# Minibinder variants against a Nocardiopsaceae spore-associated protein

A tryptophan on a β-strand was the most distinctive residue of the site on the target, a spore-associated protein from Nocardiopsaceae. Around it lay glycines, threonines, a tyrosine and a mixture of aspartates and arginines.

Target sequence: MLVVVSPTAAQGADPQAVCNQKDTNANDYVKVNDAAVPNGKGTVYLYFSNGTGSNCAITIGNVSGSTYMDVGLRRESDGASKWDDGNFSEYAGPVYLDADNICVDWTGAVGDRSVTVKKSNCDGSGG

Starting minibinder, 94 residues: DSKELRVYLKDKNGEEGYIDIDFDRTDMFLKDLNGNHIRDQNSTLHKAFREIKFKFLNLDHSNPKLLEKIKKKLKKIIKYYAKKYGIEVEIIEL

Computed backbone of the complex, before any changes:
Amino acid sequence: MLVVVSPTAAQGADPQAVCNQKDTNANDYVKVNDAAVPNGKGTVYLYFSNGTGSNCAITIGNVSGSTYMDVGLRRESDGASKWDDGNFSEYAGPVYLDADNICVDWTGAVGDRSVTVKKSNCDGSGG
Amino acid sequence: DSKELRVYLKDKNGEEGYIDIDFDRTDMFLKDLNGNHIRDQNSTLHKAFREIKFKFLNLDHSNPKLLEKIKKKLKKIIKYYAKKYGIEVEIIEL
Repeated sequence: MLVVVSPTAAQGADPQAVCNQKDTNANDYVKVNDAAVPNGKGTVYLYFSNGTGSNCAITIGNVSGSTYMDVGLRRESDGASKWDDGNFSEYAGPVYLDADNICVDWTGAVGDRSVTVKKSNCDGSGG
Repeated sequence: DSKELRVYLKDKNGEEGYIDIDFDRTDMFLKDLNGNHIRDQNSTLHKAFREIKFKFLNLDHSNPKLLEKIKKKLKKIIKYYAKKYGIEVEIIEL
């Protein structure tokens, strides 16, 4: 999988640092995917820890003030999922889900727009 | 040929809300009757909503000629999770 660094990465919160800070069992998260929320409202990021097999998803907002935001992450093998939502000013999440060599679905919203990616990162350990 | 559905929900405790579904954007959102997002993850409506949303996202949306087939599949998904969580539903094509 080719990792693409987005030139429009959100200002403010560093999603990799947040993933590494908020998981007390892993600090080796690397970016494996991202997707833009429509109308320039934000970006959903997906990170993976090769050391633990855990995935971290986080939605970074590109809006002023507090607005509805969410992030969801689902493991395809059994349908287990993690969610965070609320009125946030910077980001929703992170959420964590073990999925090593297992496809995940992931999604995020800012305001009334969302983006979703399905059947993603099926060999998260690099195969 | 409507590209939107609204699904009104009422759980056994009287909590009411609706899901707005947009097939062009391939998205959906859960709101209370005032139009505010329902954010309580312990809400029965919220639990059903997130299962419905992921199942909806797993449908093959790549062929717009199959929209009515996708709608029929989604209605079955909604009814299944509504029954699972004890939720009354009314599905409206907009």

All structures and binding outcomes described here were computed, and none was measured in an experiment.

In the starting model, the binder's first helix lay across the target's strands, with binder Arg50 and Phe54 against target Trp83. Phe29, on the binder's third strand, met target Ala109, Asp112 and Arg113, while binder loop residues His37 and Arg39 rested on target Tyr68. Each step mutated the best design so far, called the incumbent, and was compared with it.

Step 1. Versus the starting design, the R39N, R50M, F54D variant was predicted to be the weaker binder. It could not be placed reliably on the target. Binder Phe54 had covered target Gly72, Leu73, Arg74, Trp83, Asp105 and Thr107, and an aspartate would offer little cover while bringing negative charge near Asp105. That was a plausible cost, though inseparable from the other two mutations. None was kept.

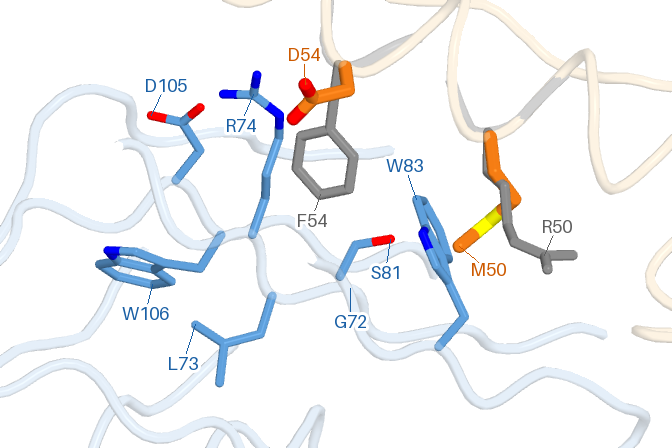
F54D and R50M laid onto the earlier design's pose near target Gly72, Arg74 and Trp83, with old side chains gray, new ones orange and target residues blue. The close-ups each come from a single predicted structure, whose polar contacts are dashed; only those that persist from model to model count as bonds in the text.

Step 2. Following F29L, R50Q and F54Y, predicted affinity for the target decreased relative to the incumbent. The binding arrangement was again uncertain. The binder's strand contact with target Ala109 and its helix contacts with target Trp83 had been altered together, so no single mutation could be blamed. The starting design stayed.

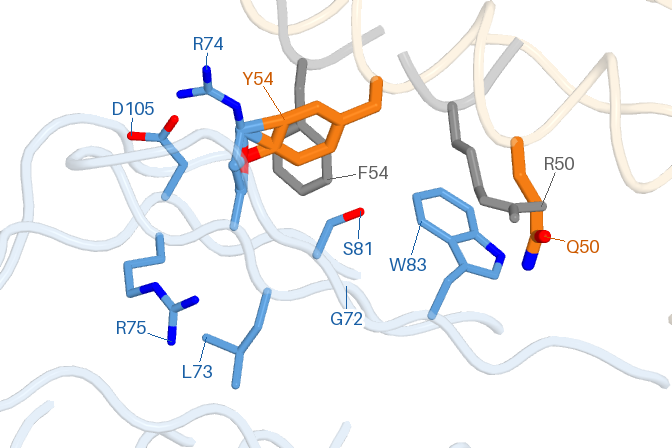
F54Y and R50Q beside target Gly72, Arg74, Trp83 and Asp105.

Step 3. Summary for F54W: a large predicted improvement. Binder Trp54 kept the phenylalanine's partners and also reached target Ser81. Target Gly72 has no side chain, which probably left room for the broader indole ring between target Arg74 and Trp83. Elsewhere, binder Lys31 gained a salt bridge and binder His37 a hydrogen bond, both with target Asp112. This variant became the incumbent.

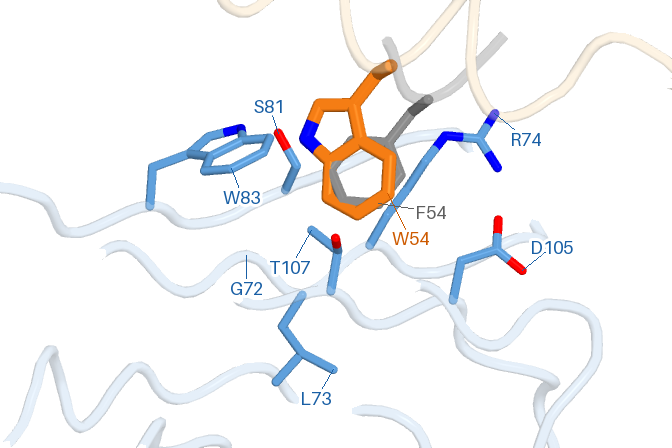
F54W among target Gly72, Arg74, Ser81, Trp83 and Thr107.

Step 4. For F29L, the computed binding verdict was strongly unfavorable. Binder Phe29 had lain against target Tyr68, Ala109, Asp112 and Arg113, whereas the leucine variant found no dependable placement. Leucine is hydrophobic too, so the loss suggested that the ring's size or flat face mattered. Phe29 was retained.

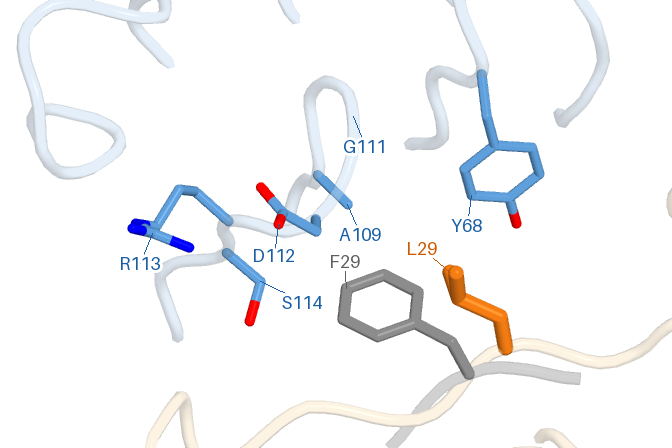
F29L near target Tyr68, Ala109, Asp112 and Arg113.

Step 5. Against the incumbent, the Q41Y variant was modelled as much the weaker binder. In the incumbent, binder loop residue Gln41 hydrogen-bonded to target Asp85. Tyrosine instead leaned on target Asp85 and Gly86, and binder Arg39 lost contact with target Tyr68 and Gly86. The bulky ring may have crowded its loop neighbor, and it was dropped.

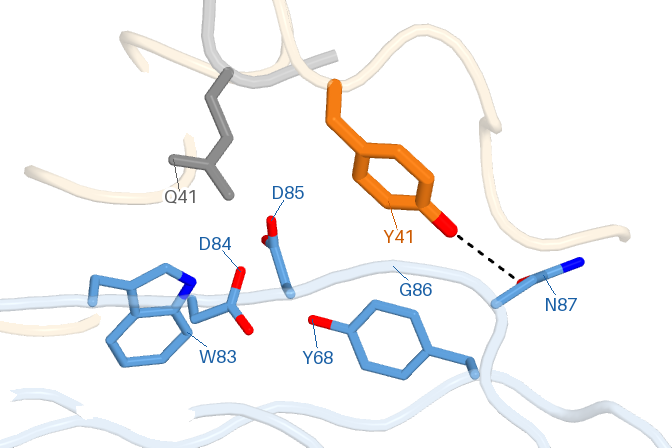
Q41Y with target Tyr68, Trp83, Asp85 and Gly86.

Step 6. After K31Y, expected affinity fell below that of the incumbent. Lys31, on the binder's third strand, had formed a salt bridge with target Asp112, which the uncharged tyrosine only grazed. Binder His37 also lost its hydrogen bond to that aspartate. A new bond from binder Asp27 to target Ser114 apparently did not compensate, and lysine stayed.

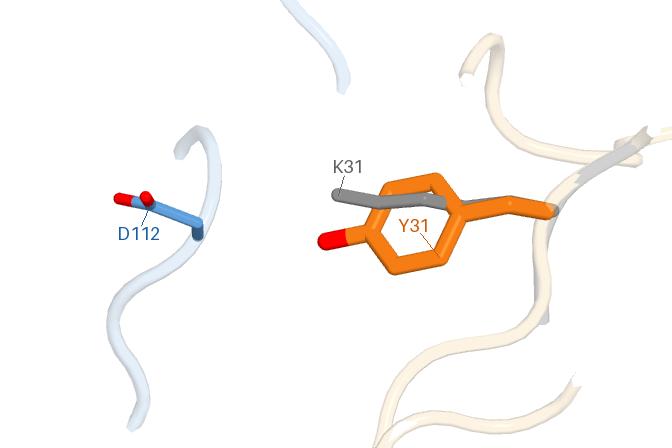
K31Y next to target Asp112.

Step 7. In summary, H37R was a large predicted setback. Binder His37 had rested on target Tyr68 while hydrogen-bonding to target Asp112. Arginine might seem a natural partner for an aspartate, but the variant gave no trustworthy complex. The compact histidine ring perhaps fitted this space better than a long, flexible chain, and it was kept.

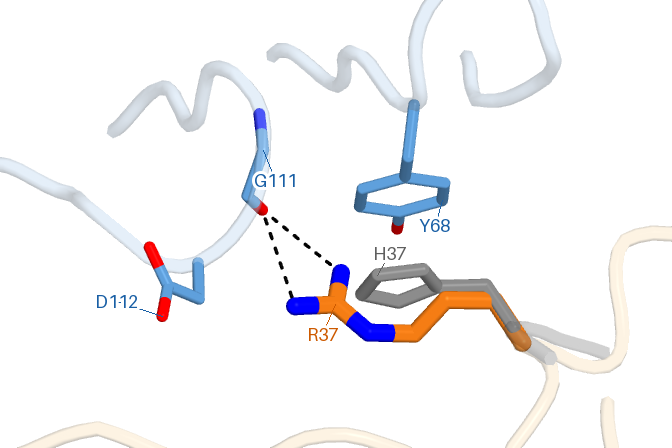
H37R near target Tyr68, Gly111 and Asp112.

Step 8. Looking at H37R, N42D and P64E together, the predicted verdict was strongly unfavorable. Binder loop residues Asn42 and Pro64 had made no consistent contact with the target, and the variant's position was unresolved. H37R alone had been enough for a large loss, so the added acidic residues evidently offered no rescue. The incumbent stood.

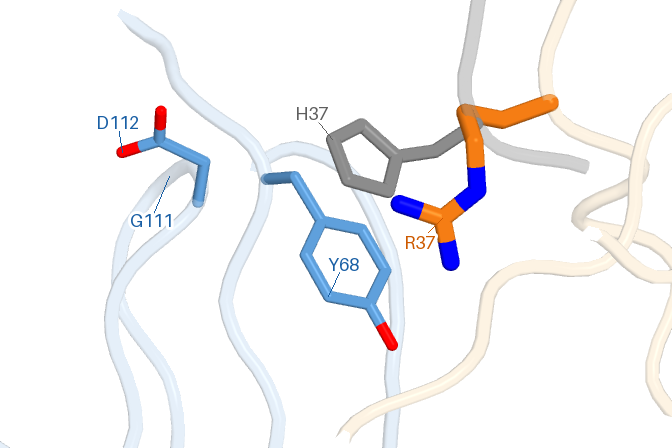
H37R from the triple variant, with target Tyr68, Gly111 and Asp112.

Step 9. The D27K variant was predicted to bind far more weakly than the incumbent. Asp27, on the binder's third strand, had only brushed target Asp112 and Ser114, and with lysine the binder could not be located with confidence. Such light contacts did not explain the size of the loss. The charge reversal was discarded.

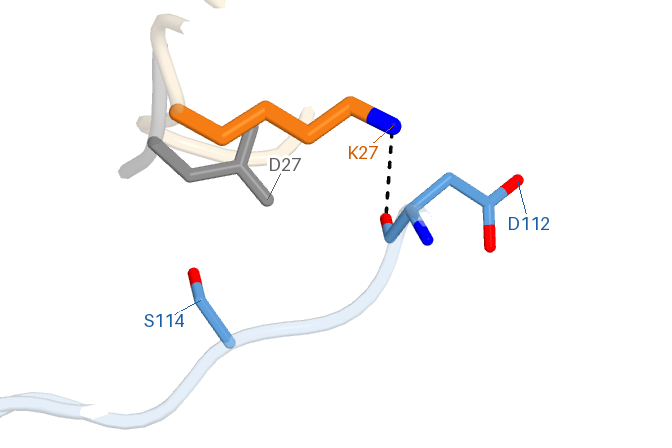
D27K beside target Asp112 and Ser114.

Step 10. With F29V, computed affinity dropped sharply from the incumbent's level. No well-defined complex emerged. The short, branched valine probably could not span target Tyr68, Ala109, Asp112 and Arg113 as binder Phe29 had. Both smaller aliphatic replacements had now fared badly, and the ring remained.

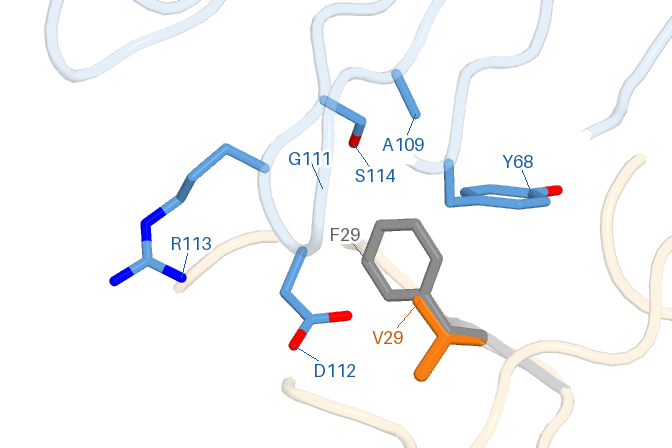
F29V laid onto the earlier design's pose, near target Tyr68, Ala109 and Arg113.

Step 11. Summary for W54V: a major setback in predicted binding. Binder Trp54 had stretched across the target's strands from Ser81 and Trp83 to Asp105 and Thr107. The valine variant had no settled placement, but so small a side chain would presumably leave the space over target Gly72 unfilled. Tryptophan was retained.

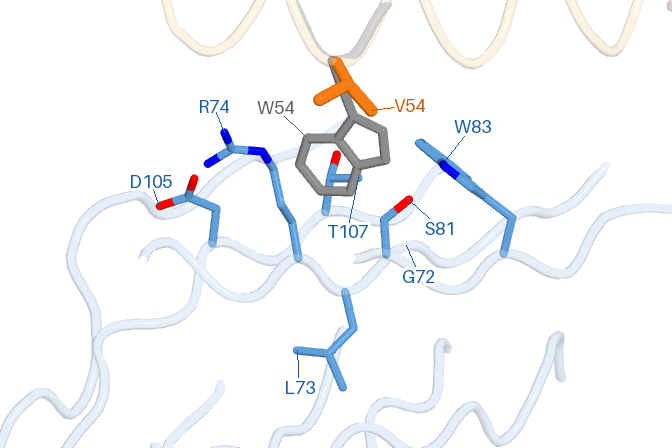
W54V laid onto the earlier design's pose, among target Gly72, Arg74, Trp83 and Thr107.

Step 12. For R50Q, the modelled binding verdict was strongly unfavorable. Both the old and the new side chain on the binder's helix lay against target Trp83, so the contacts left the result unexplained. The shorter, polar glutamine may have covered the indole less effectively than arginine did. Binder Arg50 stayed.

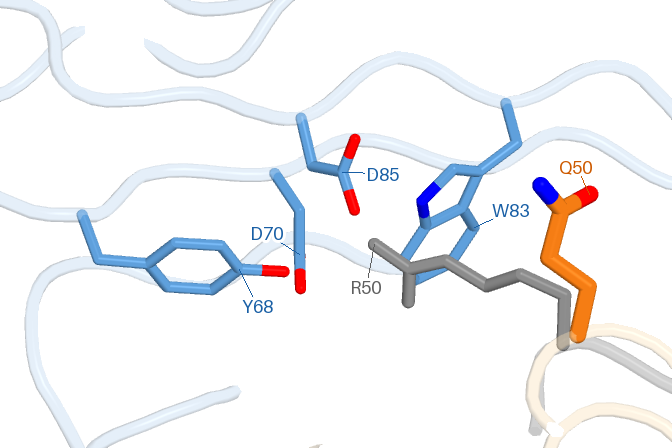
R50Q with target Tyr68, Asp70, Trp83 and Asp85.

Step 13. Compared with the incumbent, the D27S variant was expected to be a far weaker binder. Serine kept only a glancing contact with target Ser114. Nearby, binder Phe29 parted from target Arg113, and binder Lys31 and His37 both lost their bonds to target Asp112. The cost therefore seemed to be indirect, and the mutation was set aside.

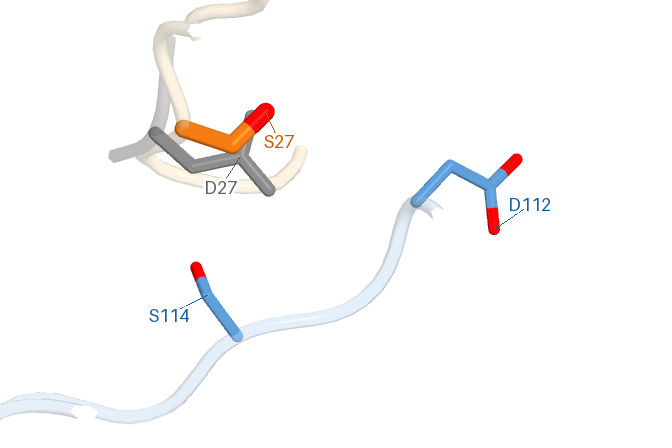
D27S near target Asp112 and Ser114.

Step 14. Following K31Q, predicted affinity decreased steeply, with the incumbent as reference. Glutamine gave up the salt bridge to target Asp112 and found no lasting partner. Binder His37 lost its bond to the same aspartate, and binder Phe29 its contact with target Arg113. As with tyrosine, removing the positive charge appeared to loosen this edge of the interface. Lysine was kept.

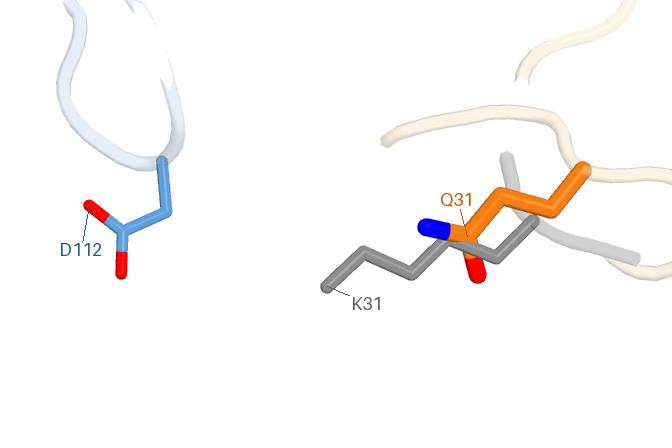
K31Q beside target Asp112.

Step 15. R39T amounted to a predicted improvement. In the binder's loop, threonine preserved the contacts with target Tyr68 and Gly86 and gave up the one with target Asn87. No added contact accounted for the gain, though a short side chain may provide similar packing while sacrificing less freedom of motion. R39T joined F54W in the incumbent.

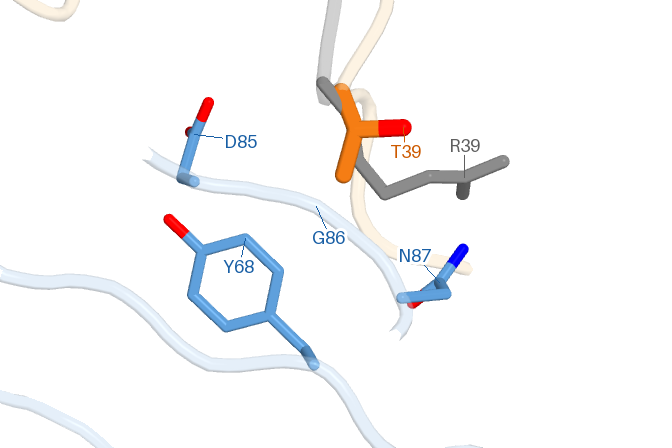
R39T with target Tyr68, Asp85, Gly86 and Asn87.

Step 16. Taking R25L, K53Q and N58D together, the computed verdict was unfavorable. Binder Arg25, in a loop, had touched target Arg113 despite their like charges, whereas leucine made no regular contact. On the helix, binder Gln53 lost the lysine's salt bridge to target Asp70 and its contact with target Trp83, although binder Arg50 picked up Asp70. Binder Asp58 paired with target Arg74 but sat near the like charge of target Asp105. The losses seemingly outweighed the gains, and the set was rejected.

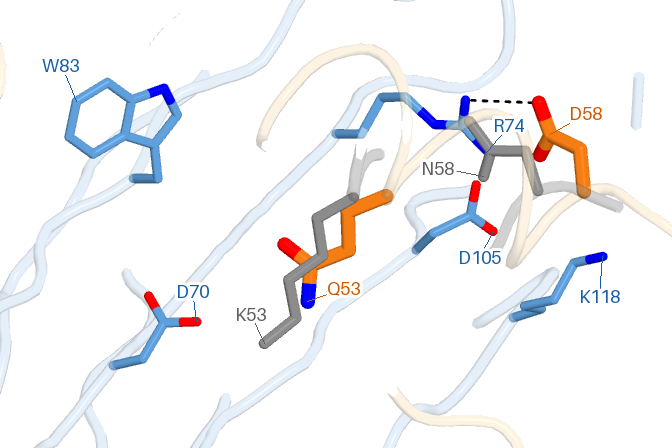
N58D and K53Q near target Asp70, Arg74, Trp83 and Asp105.

Step 17. Versus the incumbent, the D27T, K53H, N58D variant was predicted to be the stronger binder. Where binder Asn58 had simply touched target Arg74, aspartate formed salt bridges with target Arg74 and Lys118, plus a backbone hydrogen bond to the latter. Binder His53 lost the bridge to target Asp70 but, unlike glutamine, stayed against target Trp83. Binder Thr27 remained peripheral. Target Asp112 lost its bonds to binder Lys31 and His37 and paired with binder Arg25 instead. No mutation could be credited alone, and all three were carried forward.

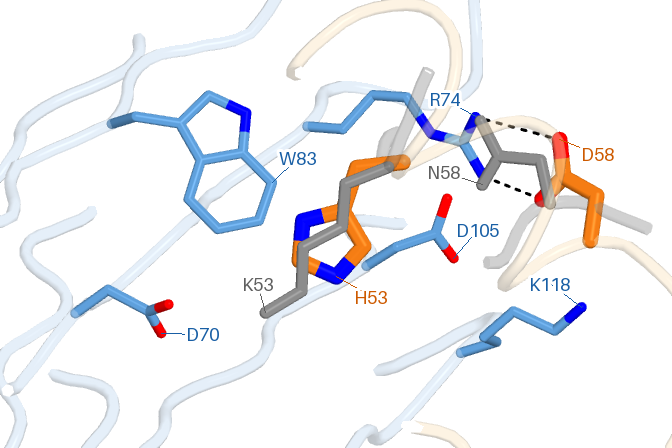
N58D and K53H near target Asp70, Arg74, Trp83 and Lys118.

Step 18. After R50I, predicted affinity held at about the incumbent's level. Binder Arg50 had by now acquired a hydrogen bond to target Tyr68 and salt bridges to target Asp70 and Asp85. Isoleucine kept only the contact with target Trp83, and binder Trp54 lost both its contact with that ring and a hydrogen bond to target Ser81. Given glutamine's poor showing in an earlier background, nonpolar packing may have made up for the missing polar bonds. The incumbent was unchanged.

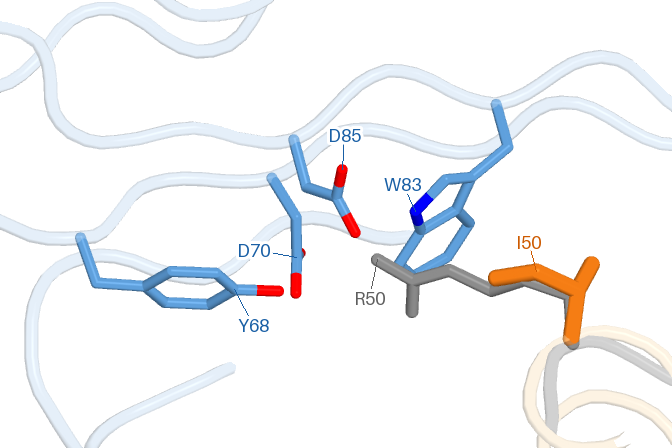
R50I with target Tyr68, Asp70, Trp83 and Asp85.

The best design overall came from step 17. It carried D27T, R39T, K53H, F54W and N58D, and its predicted binding was far better than that of the start, with a confidently modelled interface.

Final sequence: DSKELRVYLKDKNGEEGYIDIDFDRTTMFLKDLNGNHITDQNSTLHKAFREIHWKFLDLDHSNPKLLEKIKKKLKKIIKYYAKKYGIEVEIIEL

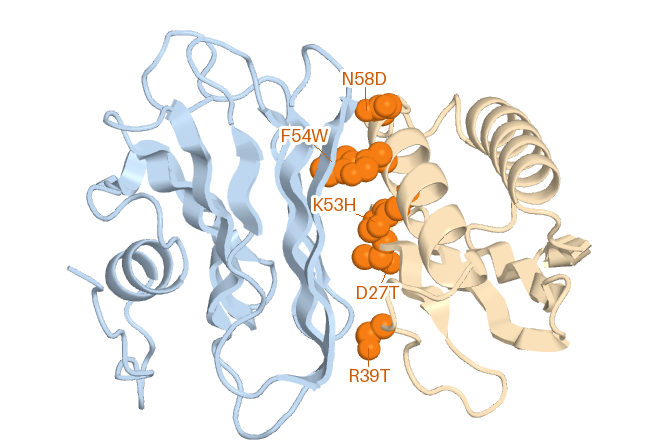
The whole final complex, with the target pale blue, the binder pale orange and side chains that differ from the start as orange spheres.

For this target, the predictions favored two aromatic anchors on the binder. Tryptophan at position 54 covered the patch around target Gly72, Arg74 and Trp83, and phenylalanine at position 29 lay over target Tyr68 and Ala109. Smaller aliphatic side chains were strongly disfavored at both. Target Trp83 was also flanked by binder position 50, where arginine or isoleucine served but glutamine did not, and position 53, where lysine or histidine maintained contact.

Around these anchors, the predictions favored compact binder loop residues, His37 and Thr39, and a hydrogen-bonding glutamine at 41. Arginine at 37 and tyrosine at 41 were choices to avoid. The better designs placed a positive binder residue, Lys31 or Arg25, against target Asp112, and the best set binder Asp58 against target Arg74 and Lys118, although that mutation was never tested alone. Binder position 27 called for caution despite its light contacts: lysine and serine each cut predicted binding sharply, and threonine was tried only in combination.